# Shaping a minibinder against a Leucobacter carboxymuconolactone decarboxylase

The target is carboxymuconolactone decarboxylase from Leucobacter, possibly a single domain of the full protein. Its binding site is made of several helices and two loops, and the binder is a helical miniprotein of 72 residues. Every structure and binding outcome here comes from computer prediction, not from measurement.

Target sequence: MARVPILTVDTATPATQSTLTKIEKAVGGMIPSMFAAVANSPAALQSMWGSFGAFSTGALGAALTEQIAVAVADTNDCRYCLAAHTALGTQAGLSAAELATAQQGHSDDPSIDALLQFAHSLVQQRGEVAESEIVKLRELGWTDSQIVETIAQVGLNLFTNYINIALDVPVDFPEVPFQR

Starting binder: NDDELDAERAWYLKLGYIAFLFQLKQYPKDGPKYKKAEEIYEDFLKKMKDAKDADEMEKIHDAFLDAFFALR

Computed backbone of the complex, before any changes:
Amino acid sequence: MARVPILTVDTATPATQSTLTKIEKAVGGMIPSMFAAVANSPAALQSMWGSFGAFSTGALGAALTEQIAVAVADTNDCRYCLAAHTALGTQAGLSAAELATAQQGHSDDPSIDALLQFAHSLVQQRGEVAESEIVKLRELGWTDSQIVETIAQVGLNLFTNYINIALDVPVDFPEVPFQR
Amino acid sequence: NDDELDAERAWYLKLGYIAFLFQLKQYPKDGPKYKKAEEIYEDFLKKMKDAKDADEMEKIHDAFLDAFFALR
């Protein structure tokens, strides 16, 4: 059982009803349990939902975003986020093997492998990375926008991981085993 | 521009997939409504791939959600 109420549009305060209604419409009349839990804070809900919307037009694209997400989720033992982002990674065209490799912070593409290892280092070292890691990403062709968005995606995934883990949010996507 | 349109298509495809997964949870595996939900989703994918502007994408998404609502 979640450690906060799982809200519906009817049980939410007026401050969150508009955003929950948008989410409910967007995903076909259901509210993912993560958003229903975070809706106990209007500011947190607006921040989380707005971040997903903003990054949808970002420099990384859907497939790479989901690879970062499963890498972070596996590192942090977030069952909810791993399940959700494995499903979304499959939709984005990733194979089961690619997603499992991404869970370990790796890819068969050397440029993507470096980016996922960078994301893994950000999590493990709480943002402390050497300048040489940034230089390596640039030498592999990653732009400043892509590097910044990778850092921001790690931050967004920590936000979602912490909500789901700390509040024991029920998993409403197909579950996936950790690869660590 | 075409990049913005492609990003918007990807967003609708993501939302549609989440809706589809949640529909499948409500029906017995391989039952008639489960199979109908799969057909509705496949039609959505086909139409969304060919959508030429944001207005068309929104209409396709709305029709898809309406079809799921009618299925219940």

The target's helices contribute Lys25 to Val27, a patch from Trp49 to Thr57, and Ala87, Leu88 and Gln91. Its loops run from Gly28 to Pro32 and from Val171 to Pro174. The binder lays its first helix across this surface, with its third helix near target Lys25 and Ala26. Each variant is made from, and compared with, the best design so far, which we call the template. All mutations are in the binder.

## Along the first helix

Does Lys14Phe compromise predicted binding relative to the starting template? Yes, severely. Binder Lys14 forms a salt bridge with target Glu66 and rests against target Leu88, whereas the variant has no reliable docked position. Phenylalanine cannot pair with a charge, and its rigid ring may be too bulky for this spot.

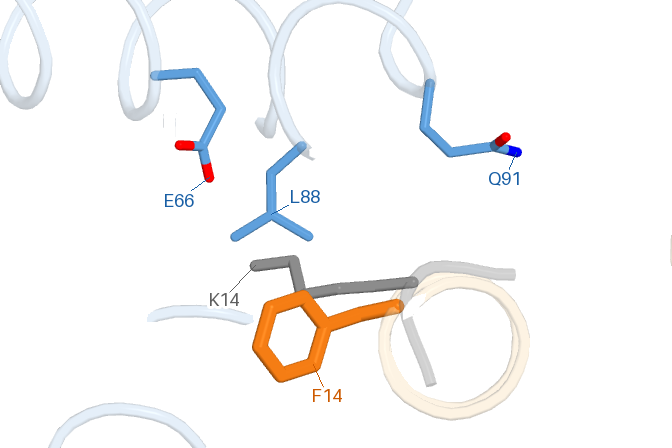
Lys14Phe near target Glu66, Leu88 and Gln91, with the old side chain in gray, the new one in orange and target residues in blue. These views use one predicted model apiece and draw its polar contacts as dashes; the text follows the consensus of the predictions, so the two can differ.

Does the Leu13Met and Lys25Asn variant outperform the template? No, it is predicted to bind far worse. Binder Leu13 only grazes target Gln91, while binder Lys25 hydrogen-bonds to the backbone of target Asp172. Asparagine may be too short to reach that loop, but with two mutations and no dependable model of the complex, the cause stays open.

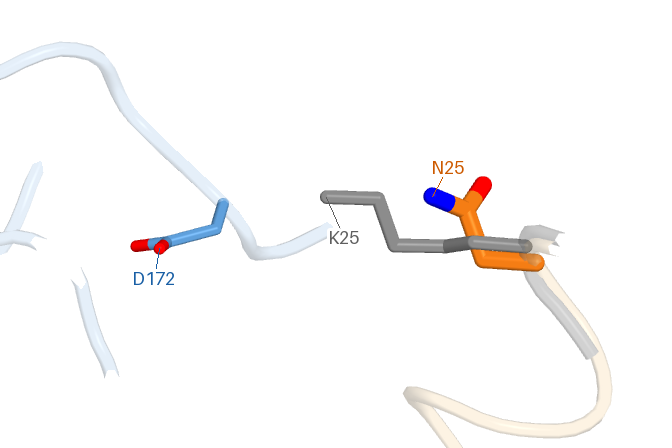
Lys25Asn beside target Asp172.

Does the Ala19Arg and Lys25Met variant hold the target more tightly? Seemingly not; its predicted grip loosens drastically, and its placement becomes uncertain. Binder Ala19 sits against target Val27, a greasy contact that probably suits a long, charged arginine poorly. Methionine keeps much of lysine's length but lacks the amine that bonds to target Asp172.

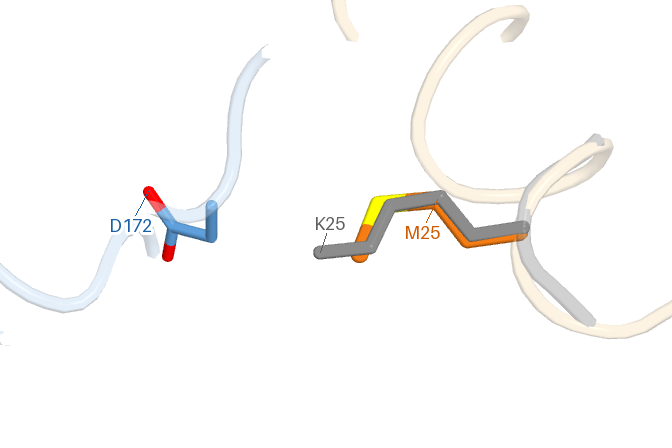
Lys25Met beside target Asp172, with the variant overlaid on the template's pose.

Would the Tyr17Arg and Leu21Arg variant outcompete the template for the target? No, it is expected to lose by a wide margin. Binder Tyr17 lies on target Ala87 and Gln91, and binder Leu21 brushes target Ala87 and Phe173. The variant finds no convincing pose, perhaps because this uncharged surface offers nothing to balance the new positive charges.

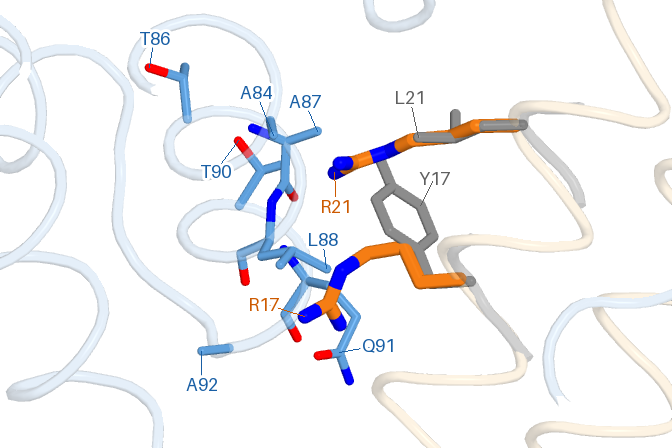
Tyr17Arg and Leu21Arg, overlaid on the template's pose, near target Ala87, Leu88, Thr90 and Gln91.

Do Ala19Leu and Leu21Ile compromise binding? Yes, the prediction is far worse, with no trustworthy binding geometry. Both positions stay hydrophobic, so shape is the likelier problem. Leucine may crowd target Val27 where alanine fits, and isoleucine, which branches next to the backbone, may sit awkwardly in the helix near target Phe173.

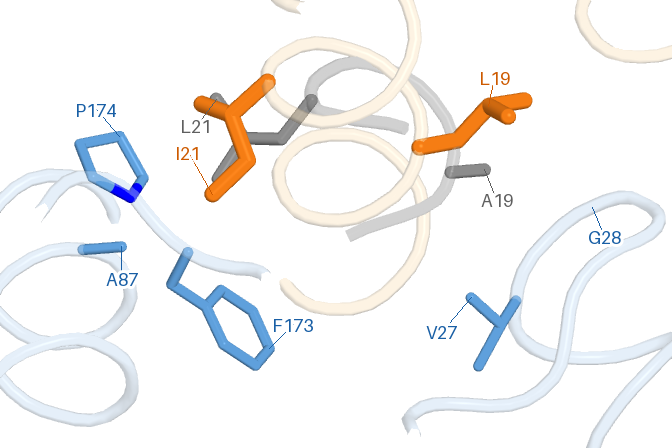
Ala19Leu and Leu21Ile among target Val27, Gly28, Ala87, Phe173 and Pro174.

## Around target Leu88 and the Gly28 loop

Does the Tyr17Leu and Leu65Thr variant outperform the template? Yes, it is predicted to bind better. Binder Leu17 keeps tyrosine's contacts with target Ala87 and Gln91 and also reaches Leu88. On the third helix, position 65 trades contact with target Lys25 for target Gly28. Target Gln91 also gains hydrogen bonds to binder Tyr41 and the backbone of binder Leu13.

Leucine may nestle in more closely than a flat ring, though the credit belongs to the pair. Both mutations enter the template.

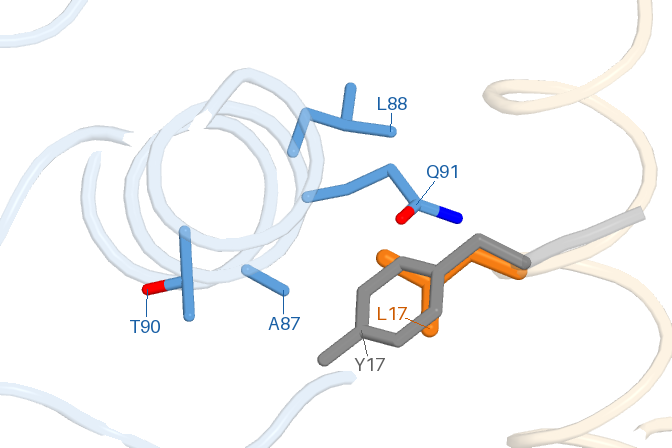
Tyr17Leu against target Ala87, Leu88, Thr90 and Gln91.

Does the Lys14Ala and Gln23Asn variant hold on more tightly? Seemingly yes; predicted binding improves. Binder Ala14 gives up the salt bridge to target Glu66 and only skims Leu88, while binder Asn23 preserves glutamine's hydrogen bond to the backbone of target Gly28. Binder Ile18 picks up target Pro32, and binder Ala7 leaves target Thr57.

The salt bridge thus appears dispensable, and shorter side chains may let the helix settle better. This pair is carried forward too.

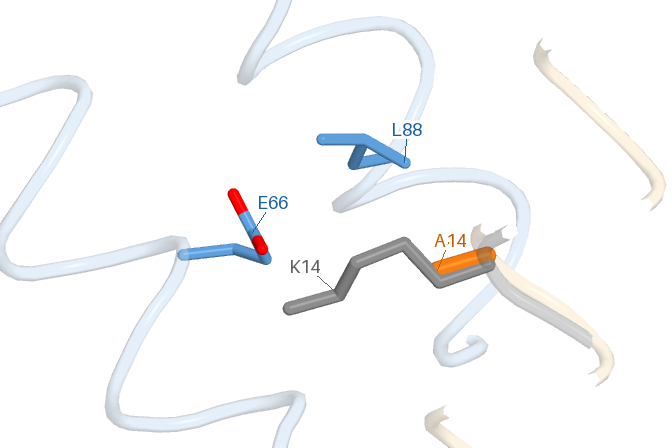
Lys14Ala near target Glu66 and Leu88.

Would the Ala14Ser and Arg72Val variant outcompete the template? No, it is predicted to lose badly. Binder Ser14 skims target Leu88 just as alanine does. At the binder's tail, Arg72 leans on target Met30, but valine makes no lasting contact. Binder Phe22 does gain target Ile31. The detached tail could be responsible, as could serine, which is more polar than alanine and less comfortable in a helix.

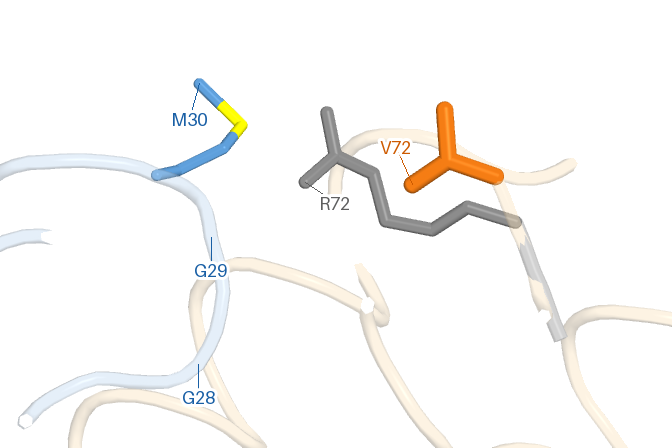
Arg72Val near target Gly28, Gly29 and Met30.

Do Leu13Val and Leu15Ile compromise predicted binding? Yes, greatly, and the complex no longer has a well-defined arrangement. In the template, binder Leu13 rests on target Gln91 and binder Leu15 on target Ala26. Both replacements branch close to the backbone, which may strain the helix or spoil its fit.

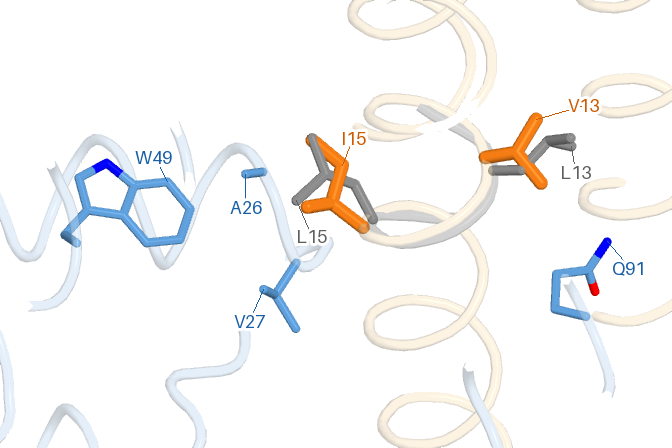
Leu15Ile and Leu13Val with target Ala26, Val27, Trp49 and Gln91.

## The middle of the first helix and the Phe173 loop

Does the Phe22Ile and Asp62Tyr variant outperform the template? No, they are predicted to perform alike, so the template stays. Binder Ile22 keeps the ring's contacts with target Met30, Pro32 and Phe173 but loses Asp172. Binder Tyr62 presses on target Lys25, which aspartate hardly reaches.

Binder Lys25 swaps its hydrogen bond to the backbone of target Asp172 for a salt bridge with that residue. Meanwhile, binder Ile18 and His61 stop packing against target Pro32 and Ala26, respectively. Gains and losses may simply cancel.

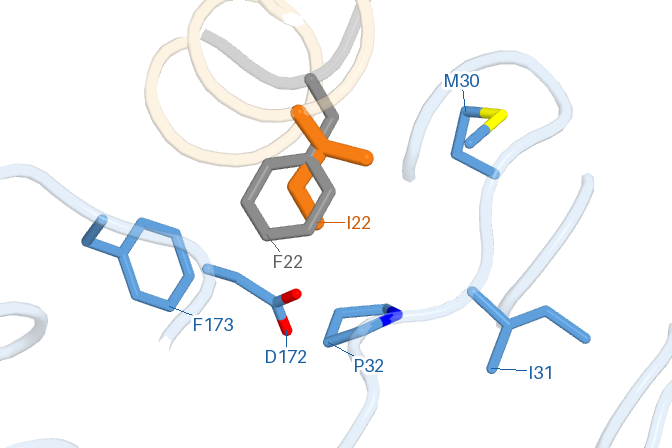
Phe22Ile among target Met30, Ile31, Pro32, Asp172 and Phe173.

Does the Leu17His variant hold the target more tightly? Seemingly not; its modelled grip is far weaker. Histidine still meets target Ala87 and Gln91, and even adds a hydrogen bond to the Ala87 backbone, but it loses Leu88. Binder Ile18 and Gln26 also slip off target Pro32 and Met30. The new polar bond seems a poor exchange for leucine's hydrophobic fit.

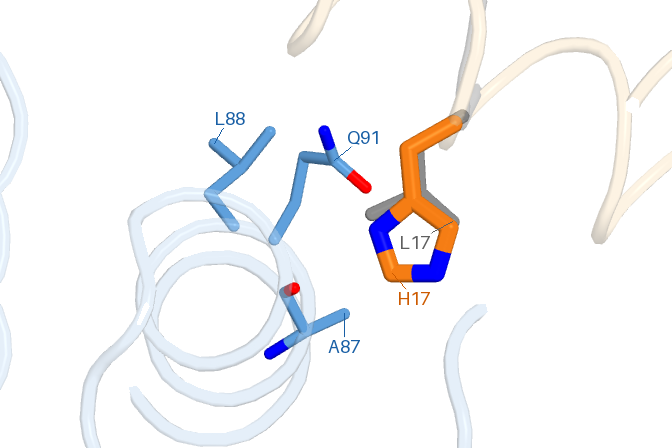
Leu17His against target Ala87, Leu88 and Gln91.

Would the Phe22Leu variant outcompete the template? Yes, the prediction suggests it would. Leucine touches the same target residues as phenylalanine: Met30, Pro32, Asp172 and Phe173. Around it, binder Lys25 exchanges its backbone hydrogen bond for a salt bridge with target Asp172, binder Phe68 reaches target Gly28, and binder Ile18 releases target Pro32.

A smaller hydrophobic side chain may fill the space between the target's loops while letting its neighbours seat better. Leu22 joins the template.

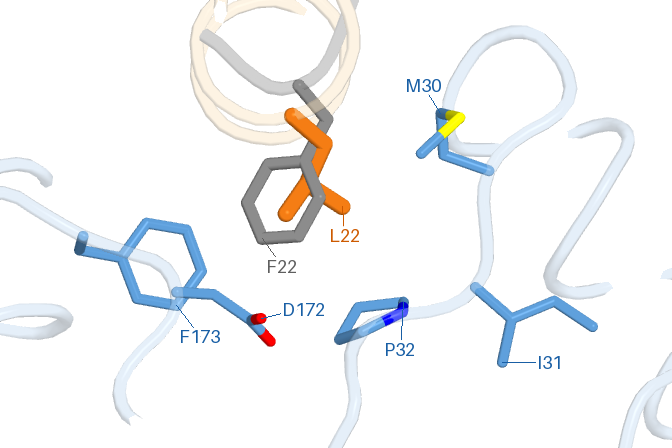
Phe22Leu among target Met30, Ile31, Pro32, Asp172 and Phe173.

Do Leu17Phe and Leu22Phe compromise binding? Yes, the predicted loss is large. Binder Phe17 keeps target Ala87 and Gln91 but misses Leu88, as tyrosine and histidine do, while Phe22 retains leucine's partners. Binder Leu13 loses both its packing and its hydrogen bond with target Gln91, and binder Leu21 leaves target Phe173.

Binder Lys25 regains its bond to the target Asp172 backbone and binder Phe69 meets target Gly28, but these evidently fail to compensate. The rings may prop the first helix away from the surface.

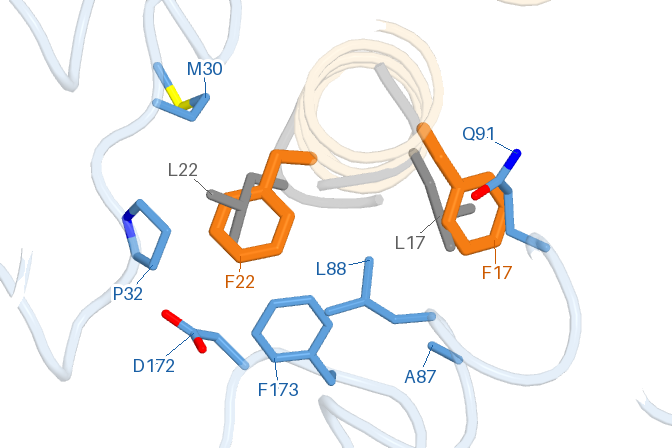
Leu22Phe and Leu17Phe with target Met30, Pro32, Ala87, Leu88, Gln91, Asp172 and Phe173.

## The edges of the interface

Does the Arg72Gln variant outperform the template? No, predicted binding is about the same, and the template is unchanged. Binder Arg72 now lies against target Gly29 and hydrogen-bonds to its backbone; glutamine bonds to the Gly28 backbone instead. Binder Lys25 loses its salt bridge with target Asp172 at no clear cost. Glycines leave their backbone exposed, so either long, polar side chain can probably find a partner.

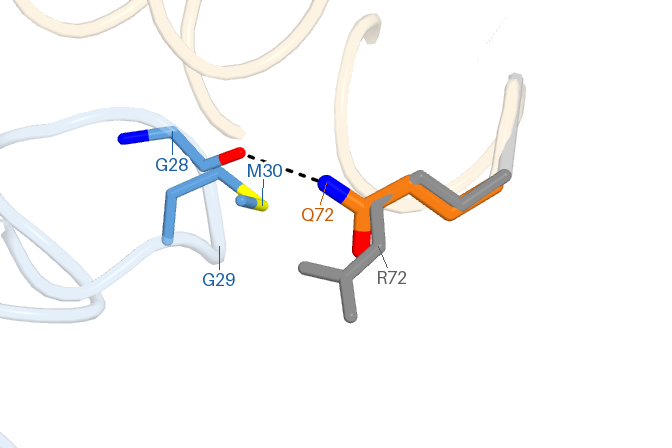
Arg72Gln near target Gly28, Gly29 and Met30.

Does the Ala14Ile variant hold on more tightly? Seemingly not; its predicted grip loosens. Isoleucine makes firmer contact with target Leu88 than alanine does, but binder Trp11 loses target Trp49. Extra bulk at position 14 may nudge the tryptophan, a helical turn away, out of its preferred seat.

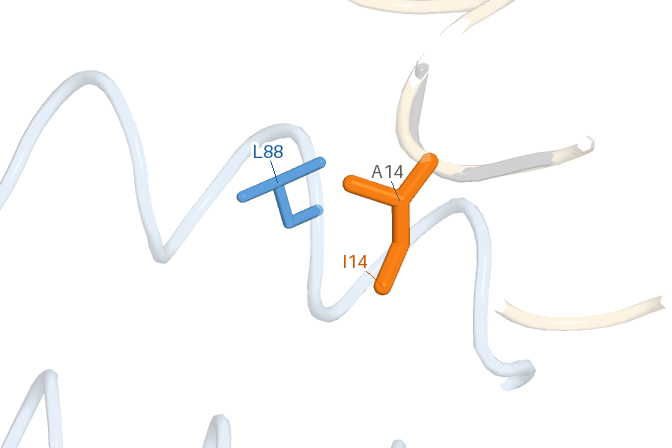
Ala14Ile beside target Leu88.

Would the Pro32Lys variant outcompete the template? Plausibly not; they look evenly matched in the prediction, so proline stays. This position is on the binder's second helix, and neither side chain keeps in touch with the target, which likely explains the tie. Binder Thr65 gains a hydrogen bond to the backbone of target Lys25 without any clear benefit.

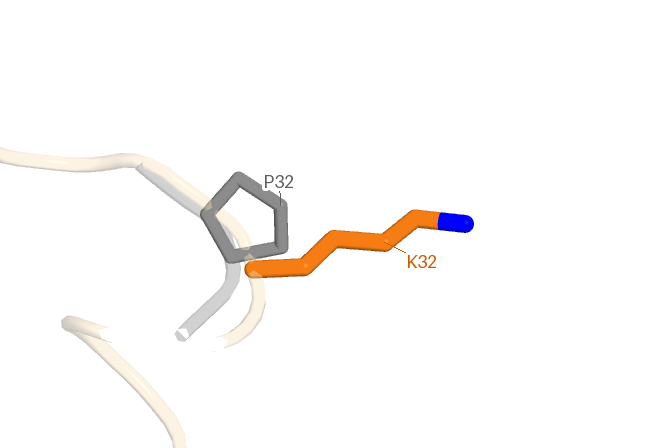
Pro32Lys on the binder, with no target residue close enough to be drawn.

Do Leu22Phe and Phe69Met compromise predicted binding? Yes, they do. Binder Phe22 keeps leucine's partners, but binder Lys25 falls back from the salt bridge to a backbone hydrogen bond with target Asp172, and binder Phe68 leaves target Gly28. Binder Met69 only brushes target Gly28 and Gly29, whereas Phe69 lies firmly on Gly29. Undoing Phe22Leu probably accounts for some of the loss, and a looser third helix may add to it.

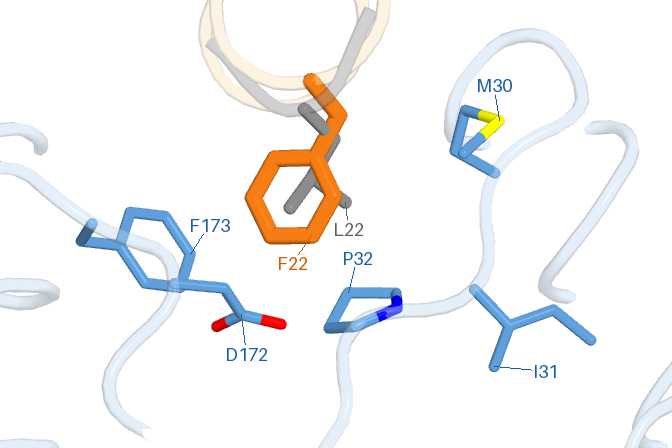
Leu22Phe among target Met30, Ile31, Pro32, Asp172 and Phe173.

Does the Ala10Leu and Ala14Ile variant outperform the template? No, it is predicted to fall far short. The larger side chains turn glancing contacts with target Ala62 and Leu88 into firm ones, and binder Lys25 gains a hydrogen bond to the backbone of target Val171.

However, binder Trp11 loses target Trp49, binder Leu22 loses target Phe173, and binder Leu13 loses its hydrogen bond to target Gln91. Since Ala14Ile alone costs less, Leu10 appears to add to the harm, perhaps by wedging the helix outward.

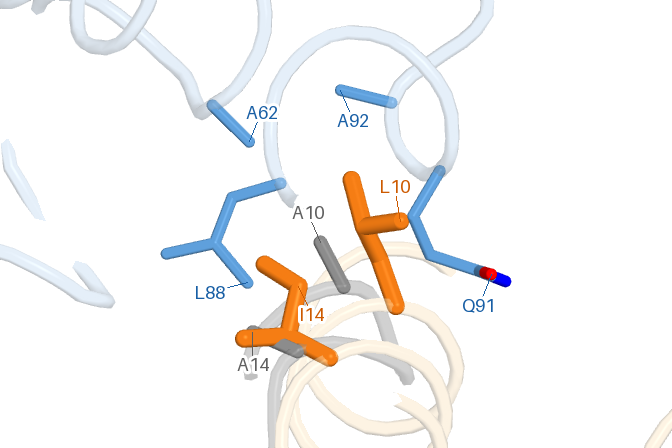
Ala14Ile and Ala10Leu near target Ala62, Leu88, Gln91 and Ala92.

## The whole interface

The best design is the Phe22Leu variant, which also carries Lys14Ala, Tyr17Leu, Gln23Asn and Leu65Thr. It is predicted to bind far better than the starting design, and its interface is modelled with confidence.

Final binder: NDDELDAERAWYLALGLIAFLLNLKQYPKDGPKYKKAEEIYEDFLKKMKDAKDADEMEKIHDAFTDAFFALR

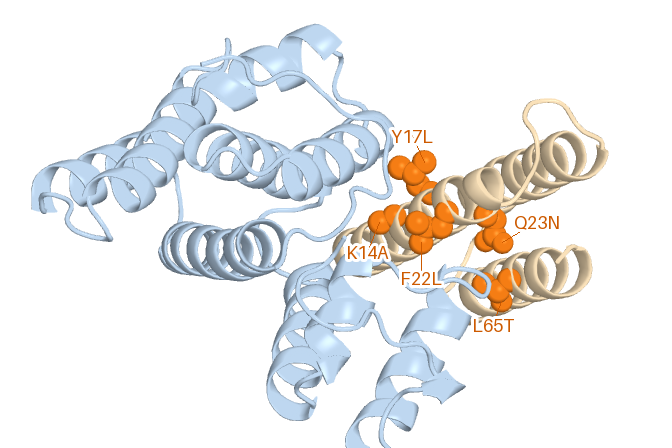
The final complex, with the target in pale blue, the binder in pale orange and side chains that differ from the start as orange spheres.

The predictions favor a closely seated first helix with a hydrophobic face. Binder Trp11 covers target Trp49, Phe52, Gly53 and Ser56, while binder Ile18 spans target Val27, Leu88 and Phe173; neither is mutated here, so their importance is inferred from contacts. Leucine is the preferred side chain at binder position 17, against target Ala87, Leu88 and Gln91, and at 22, between the target's loops. Binder Leu13, Leu15 and Leu21 complete the face, with alanine favored at 10, 14 and 19, though most of that evidence comes from paired mutations.

Around this core, the models favor polar groups that reach target Gln91, Asp172 and the backbone from Ala26 to Gly29. Binder Tyr41, Lys25, Asn23 and His61 fill these roles, along with arginine or glutamine at 72, while binder Thr65, Phe68 and Phe69 cover the target's glycines.

The predictions discourage rings at binder positions 17 and 22, bulk at 10, 14 and 19, new charges on the hydrophobic face, and swapping its leucines for valine or isoleucine. Above all, they favor the fit of the whole helix over any extra contact that dislodges its neighbours.